The binder covers a patch of strands and loops on an SH3b domain-containing protein, a surface where acidic side chains lie among aromatic rings, serines and arginines. Every structure here is a model, and every verdict on binding is computed rather than measured.

Target: MSFTFPTVLRIFVAVLALQAFGAWAQQYVSVTAREANMRSGPGTQHAVQWSLSRGYPLQVLARRGEWLQVRDFERDTGWVHRSLTGKSTHKVVRASVANLRAQPRTGGRLLGRIERGEIVQRLARRGDWVQVQREGGQRGWVASRLLWGG

Starting design, a helical minibinder of 94 residues: MKKEKLEKLKEKIDDLLMDNGKQYYKKGLSEDEVIAKLVSRKRLMFLMARYLSVYYGKDFKEFTDSLVMKVLREYAKAFIKKNPKIFEEVKKEN

Predicted complex (target, then binder):
């Protein structure tokens, strides 16, 4: 038995490796509060740059204490308090217009069109198609490439 | 049709101004603070940029955030002035 690297240390190293692997993956969050301020710095003393709606998807760039440095689909960056965010549940339409279809295919019946910047709840994924729900409750399929977020 | 698109976009903008404006007044924000908060809403900015794009027949990327925010600010001021009874309904608790 080697006393230089005990079993506890090997478990600790494995946990750190798993955490490091997770850090390599792009981390997305969604705003869970009705409104979240995206600020110029990590703290409530910093000016509000943008006010973000529930569901708004954000890419996490860094963390400082209770503050997340984030980027949105427009490449704007700022800081949000992590308590106002949670796991990725929504995407945003990044295309100028996205077709909402009844089936997950190009020939699927057109239910409507979603404009850039609309936040949609992610329900499911089938290949290159994402099933979404709009704020009004309408459900349908959107090509994954037209959406942004996790 | 251009006119139909503009009407739908205006409805979406007005609905968001109403909903968010009521919420801000409930929180006790002054009219100036409400307007400042409204123009910082990314969703409202996107809709206004789209409205301008349709109105002028230009790509929405041709409108700077500064220009769009100025237009949205003036629109929000006018909207509040035209709808004073909304705030009477919301401020019944005062």
């Amino acid at each position: 038995m080697s006393f230089t690297f005990p079993t506890v240390l090997r478990i600790f190293v494995a946990v750190l490796a798993l955490q490091a692997f997770g850090a390599w993956a792009q981390q997305y969050v969604s705003v869970t509060a009705r409104e979240a301020n995206m600020r110029s710095g990590p703290g409530t003393q910093h000016a509000v740059q943008w006010s973000l709606s529930r569901g708004y998807p954000l890419q996490v760039l860094a963390r400082r204490g209770e503050w997340l440095q984030v980027r949105d689909f427009e490449r704007d960056t700022g800081w949000v308090h992590r308590s106002l965010t949670g796991k990725s549940t929504h995407k945003v339409v990044r295309a100028s217009v996205a077709n909402l279809r009844a089936q997950p295919r190009t020939g699927g019946r057109l239910l409507g069109r979603i404009e850039r910047g609309e936040i949609v709840q992610r329900l499911a994924r089938r290949g290159d198609w994402v099933q979404v729900q709009r704020e009004g409750g309408q459900r349908g399929w959107v090509a994954s490439r037209l959406l942004w977020g996790g | 049709m251009k006119k139909e698109k503009l009407e739908k976009l205006k409805e979406k903008i007005d609905d968001l101004l109403m909903d968010n404006g009521k919420q801000y007044y409930k929180k006790g924000l002054s009219e100036d603070e409400v307007i400042a908060k409204l123009v910082s809403r990314k969703r409202l900015m996107f809709l206004m940029a789209r409205y301008l794009s349709v109105y002028y027949g230009k790509d929405f990327k041709e409108f700077t955030d500064s220009l769009v925010m100025k237009v949205l600010r003036e629109y929000a001021k006018a909207f509040i002035k035209k709808n004073p009874k909304i705030f009477e309904e919301v401020k019944k608790e005062n």

Each mutant is compared with the working design, the best one up to that point. Substitutions are always in the binder, and the target's residues are marked as such.

Q: In the first helix, L9 grazes target E115 and K27 grazes target E35. If you tried L9Y and K27Y, what would you anticipate for binding?

A: A predicted decline, so the starting design stays. Y9 packs against target E115 and hydrogen-bonds to it, while Y27 brushes target R34. These contacts don't explain the loss.

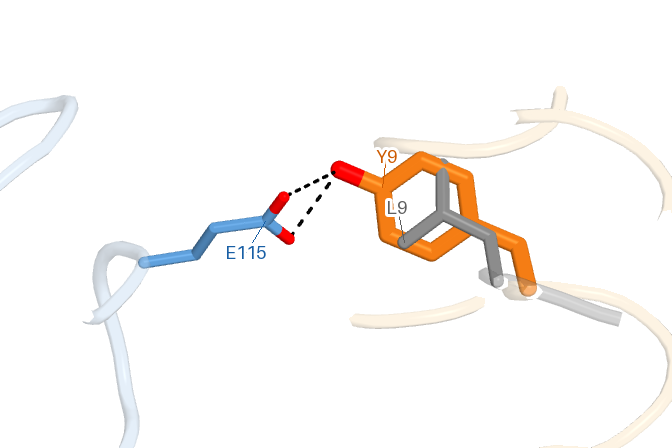
L9Y beside target E115, with the old side chain gray, the new one orange and the target's residues blue. These views use one predicted model apiece and draw its polar contacts as dashes; the text goes by what most predictions agree on, which may be fewer bonds.

Q: Q23 rests against target R34, and L47 has no steady target contact. Is the Q23R, L47I mutant predicted to bind worse?

A: No, better, and it becomes the working design. R23 still leans on target R34, despite their like charges, and adds a salt bridge to target E35, a plausible source of the gain. Binder R50 and F60 also settle against target E115 and S96, respectively. I47 stays clear of the target but could help indirectly.

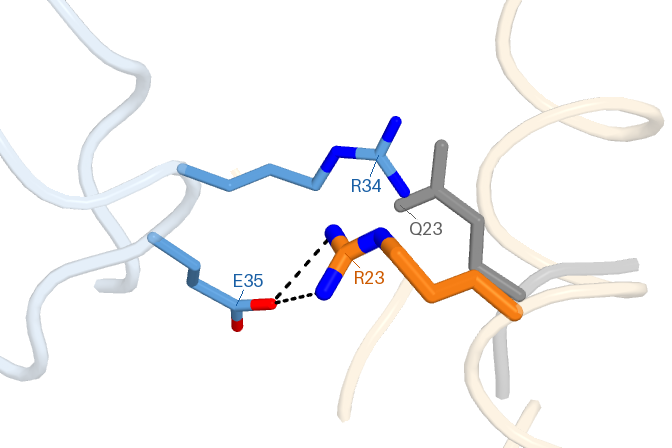
Q23R with target R34 and E35.

Q: R23 and loop residue R41 both form salt bridges with target E35, and R41 hydrogen-bonds to target S53. What is the net effect of R23M and R41N?

A: No net effect is predicted, and the working design stands. M23 lies against target R34 and E35, while N41 only skims target S51. Binder K27 now pairs with target E35 and binder Y24 hydrogen-bonds to target S51, which may offset the lost bonds.

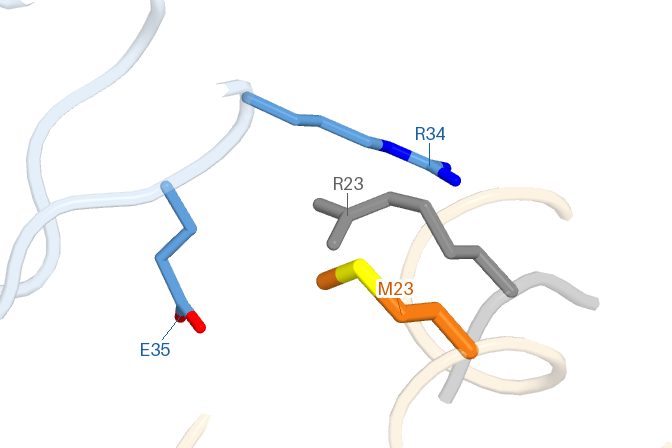
R23M with target R34 and E35.

Q: In the third helix, K42 lies against target W50, L52 and Y56, pairs with target D72 and D76, and bonds backbone to backbone with target S51. F46 sits on target F73, E74 and G117. Is K42M with F46E better, worse or a tie?

A: Far worse, by prediction, with no reliable bound pose. Methionine cannot form lysine's salt bridges, and glutamate replaces a ring with negative charge near target E74. Either could be responsible.

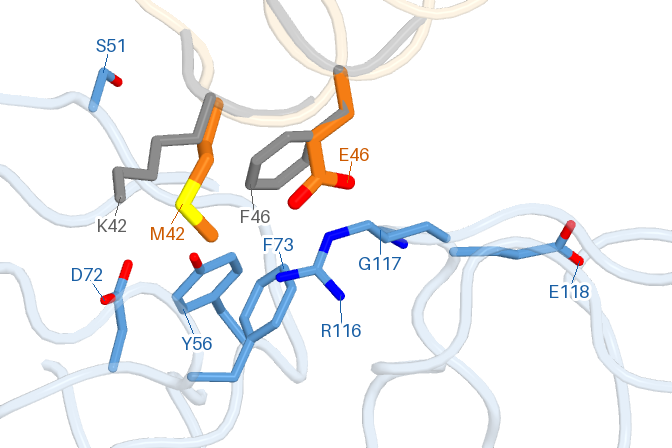
K42M and F46E overlaid on the working design's pose, near target Y56, D72, F73 and G117.

Q: K27 has no lasting target contact in the working design, and R43 forms a salt bridge with target E135. How would binding shift with K27Y and R43K?

A: It is predicted to weaken greatly. K43 keeps the bridge and Y27 makes no steady contact, so the contacts offer no explanation. Arginine's broader charged tip may matter, but K27Y also appeared in an earlier losing mutant.

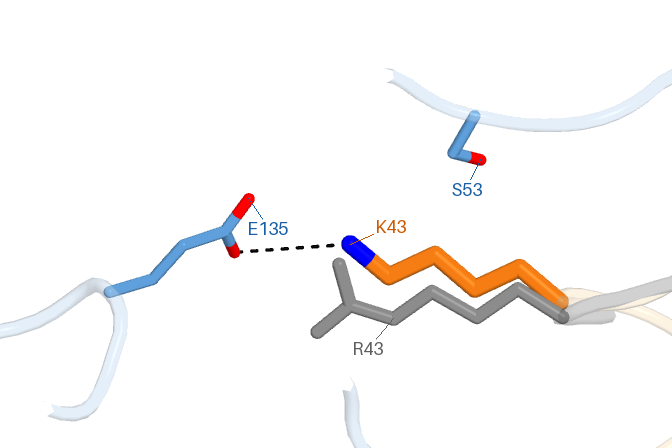
R43K with target S53 and E135.

Q: R23 touches target R34 and E35, while K27 remains free of the target. What happens to affinity with R23S and K27M?

A: Predicted affinity falls. S23 scarcely reaches target R34, and M27 finds no partner. Serine is probably too short, and no lysine remains at 27 to take over the bridge to target E35.

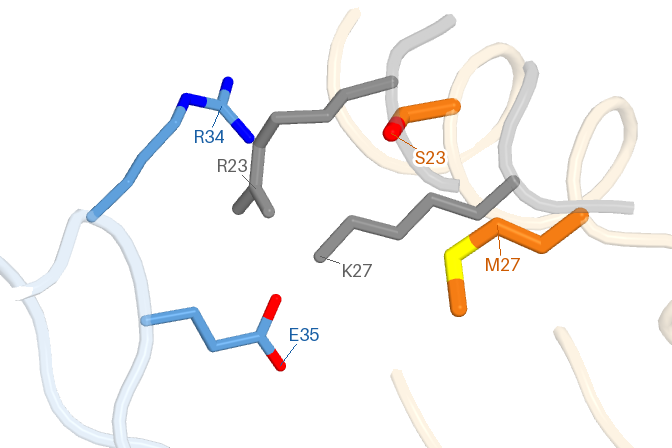
R23S and K27M with target R34 and E35.

Q: K37, in the second helix, pairs with target E35 and hydrogen-bonds to target N37. R43 pairs with target E135. What would you expect from K37M and R43G?

A: A steep predicted decline, with no convincing placement on the target. Both salt bridges become impossible, and glycine may also loosen the third helix.

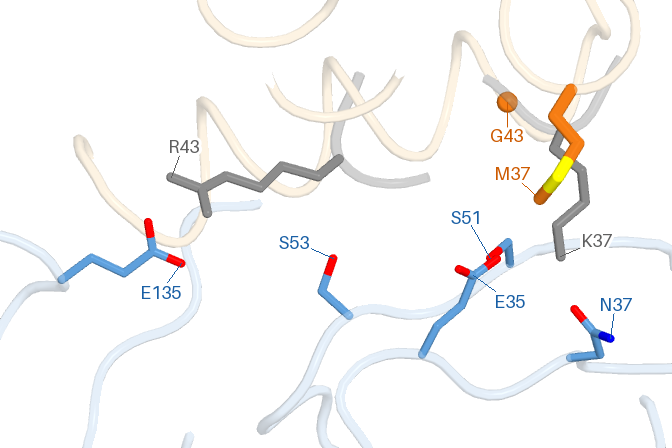
K37M and R43G overlaid on the working design's pose, near target E35, N37 and E135.

Q: K5 makes no steady target contact, and S40 shares a backbone hydrogen bond with target S51. Is the K5W, S40L mutant going to bind worse?

A: No, the prediction is better, and both substitutions are carried forward. L40 keeps the backbone bond and nestles against target V48, while W5 lightly touches target V97 and E115. Added nonpolar contact probably outweighs the loss of binder K37's hydrogen bond to target N37.

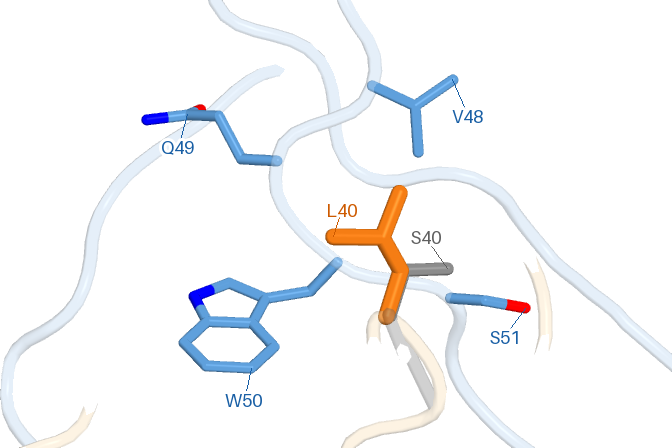
S40L with target V48, Q49, W50 and S51.

Q: L9 now rests on target E115, and R41 bonds with target E35, S51 and S53. What is the net effect of L9R and R41Q?

A: A large predicted loss, with no dependable pose. An earlier mutant gave up R41 and tied, so suspicion leans toward L9R, which may disturb the first helix's packing. Glutamine could also fit poorly at 41.

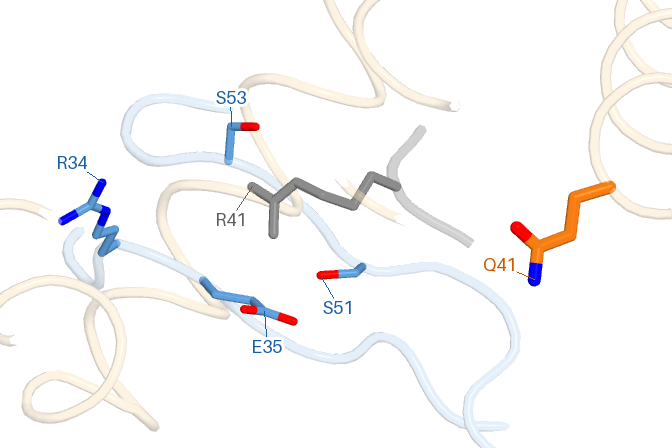
R41Q overlaid on the working design's pose, near target R34, E35, S51 and S53.

Q: R41 still reaches target E35, S51 and S53, while L67, in the fourth helix, has no steady target contact. How would you tag R41S with L67E: better, worse or tie?

A: Better, by prediction, making this the working design. S41 just brushes target S51, and E67 stays off the target. Elsewhere, binder K37 regains its bond to target N37, binder K42 packs against target Y56, and binder R50 bonds to the backbone of target S96. A small residue at 41 may let its neighbors seat better, though L67E could contribute.

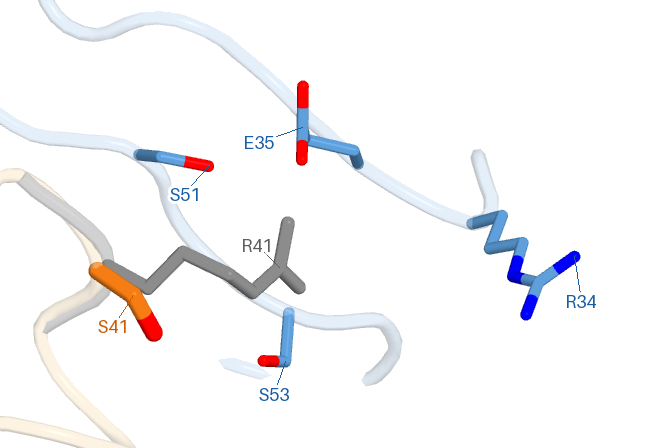
R41S with target R34, E35, S51 and S53.

Q: R23 leans on target R34 and pairs with target E35, and S41 grazes target S51. How would binding shift with R23Q and S41N?

A: It would likely weaken. N41 makes the same faint contact as serine, while Q23 keeps the packing but loses the salt bridge. That loss is the likelier cause, mirroring the earlier gain with Q23R.

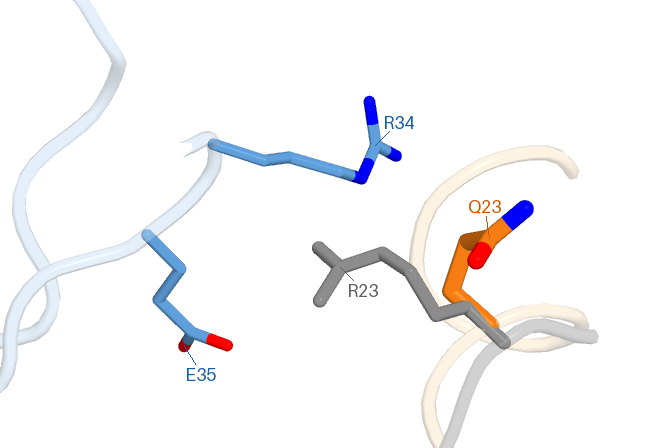
R23Q with target R34 and E35.

Q: K37 bonds with target E35 and N37, and S41 sits lightly by target S51. What happens to affinity with K37L and S41E?

A: Predicted affinity falls sharply, and no trustworthy pose emerges. The pair removes a positive charge and adds a negative one near target E35, which probably repels it.

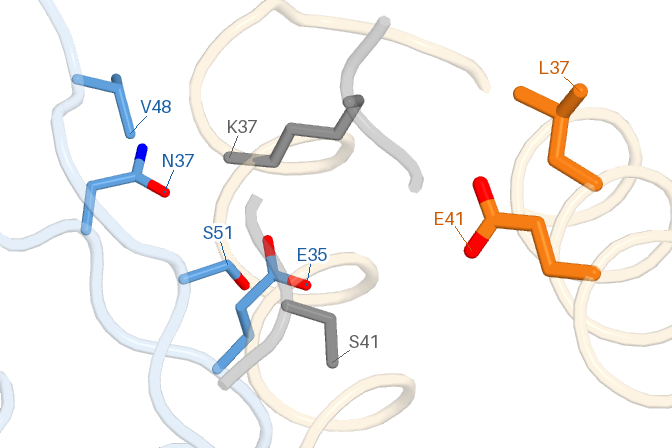
K37L and S41E overlaid on the working design's pose, near target E35, N37 and S51.

Q: D19 forms a salt bridge with target R34, and K42 lies along target W50, L52 and Y56, paired with target D72 and D76. What would you anticipate from D19L and K42R?

A: A predicted decline. R42 keeps lysine's contacts, hydrogen-bonds to target Y56 and touches target E74. However, L19 loses hold of the target, and binder K37 lets go of target N37. Those losses may cost more than arginine adds, or its bulk may be awkward here.

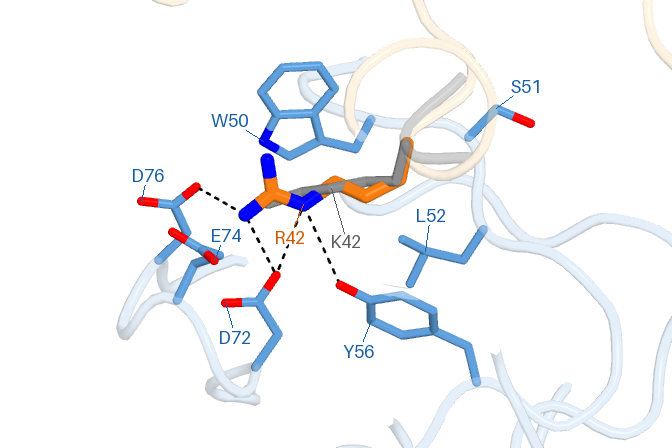
K42R among target W50, L52, Y56, D72, E74 and D76.

Q: K3 has no steady target contact, and R23 engages target R34 and E35. Is the K3E, R23M mutant going to bind worse?

A: No, about equally in the model, so the working design stays. E3 remains off the target, and M23 rests on target R34. Binder K27 again steps in to pair with target E35, which may explain why methionine is tolerated. Binder D19 loses its bridge to target R34, so that bridge looks dispensable here.

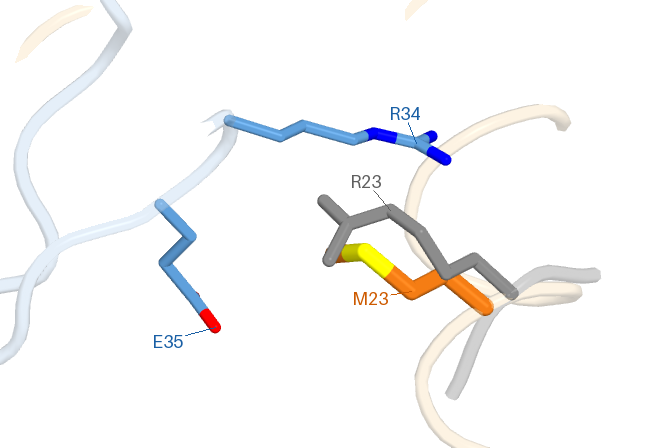
R23M with target R34 and E35.

Q: R43 pairs with target E135, and loop residue F60 lies against target S96 and R116. What is the net effect of R43M and F60Y?

A: A heavy predicted loss, without a credible pose. Every mutant replacing R43 has fared badly, which points toward that arginine, although tyrosine's added hydroxyl could also be at fault.

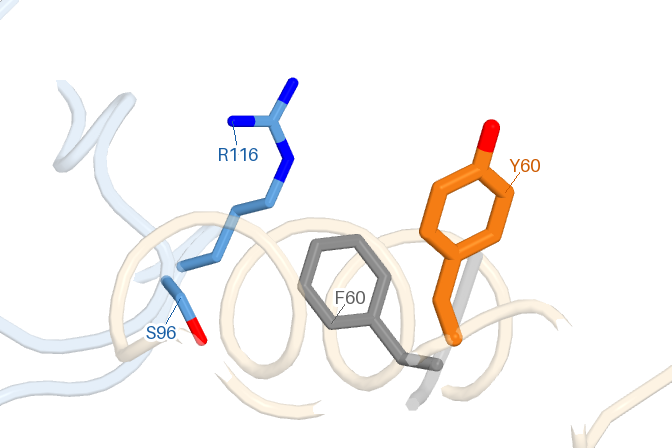
F60Y overlaid on the working design's pose, near target S96 and R116.

Q: L40 touches target V48 and bonds to the backbone of target S51, while F46 covers target F73, E74 and G117. Is L40M with F46D better, worse or a tie?

A: Predicted to be far worse, and the model cannot place the binder with confidence. L40M is chemically mild, so the likelier culprit is again an acid replacing the ring beside target E74.

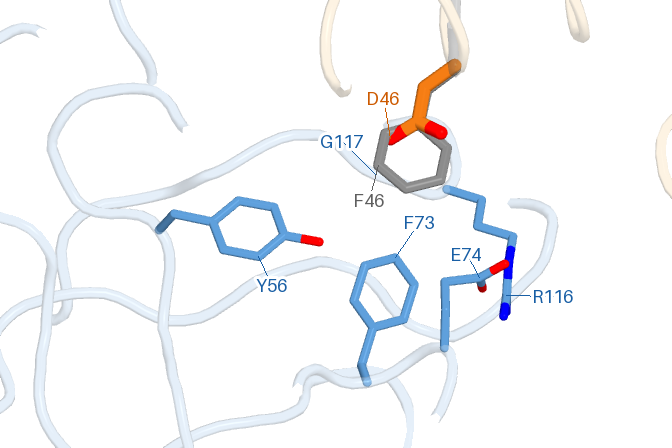
F46D overlaid on the working design's pose, near target Y56, F73, E74, R116 and G117.

The best design overall carries K5W, Q23R, S40L, R41S, L47I and L67E. It has a confidently modelled interface and is predicted to bind far better than the start.

Final design: MKKEWLEKLKEKIDDLLMDNGKRYYKKGLSEDEVIAKLVLSKRLMFIMARYLSVYYGKDFKEFTDSEVMKVLREYAKAFIKKNPKIFEEVKKEN

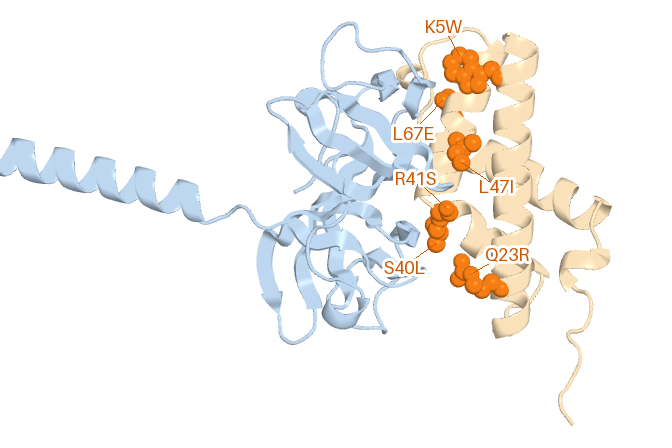
The final complex, with the target pale blue, the binder pale orange and the side chains that differ from the start as orange spheres.

What does this target want? Since the substitutions came in pairs, each position's role is an inference. The predictions favor positive side chains facing its acids: binder K37 at target E35, binder K42 at target D72 and D76, and binder R43 at target E135. Position 23 suits a long side chain against target R34, either arginine or, with K27 available, methionine.

They also favor nonpolar and aromatic packing around those charges. Binder F46 covers target F73, and binder F60 meets target S96 and R116. Binder L40 rests on target V48, binder M45 and M69 on target W50, and binder W5 on target E115. The backbones of binder 40 and 42 bond to target S51, and a small serine suits position 41 between them.

The predictions argue against acids at binder positions 41 and 46, nonpolar replacements at 37, 42 and 43, and tyrosine or arginine in place of L9. Even keeping a charge or adding a hydrogen bond does not guarantee that predicted binding will hold.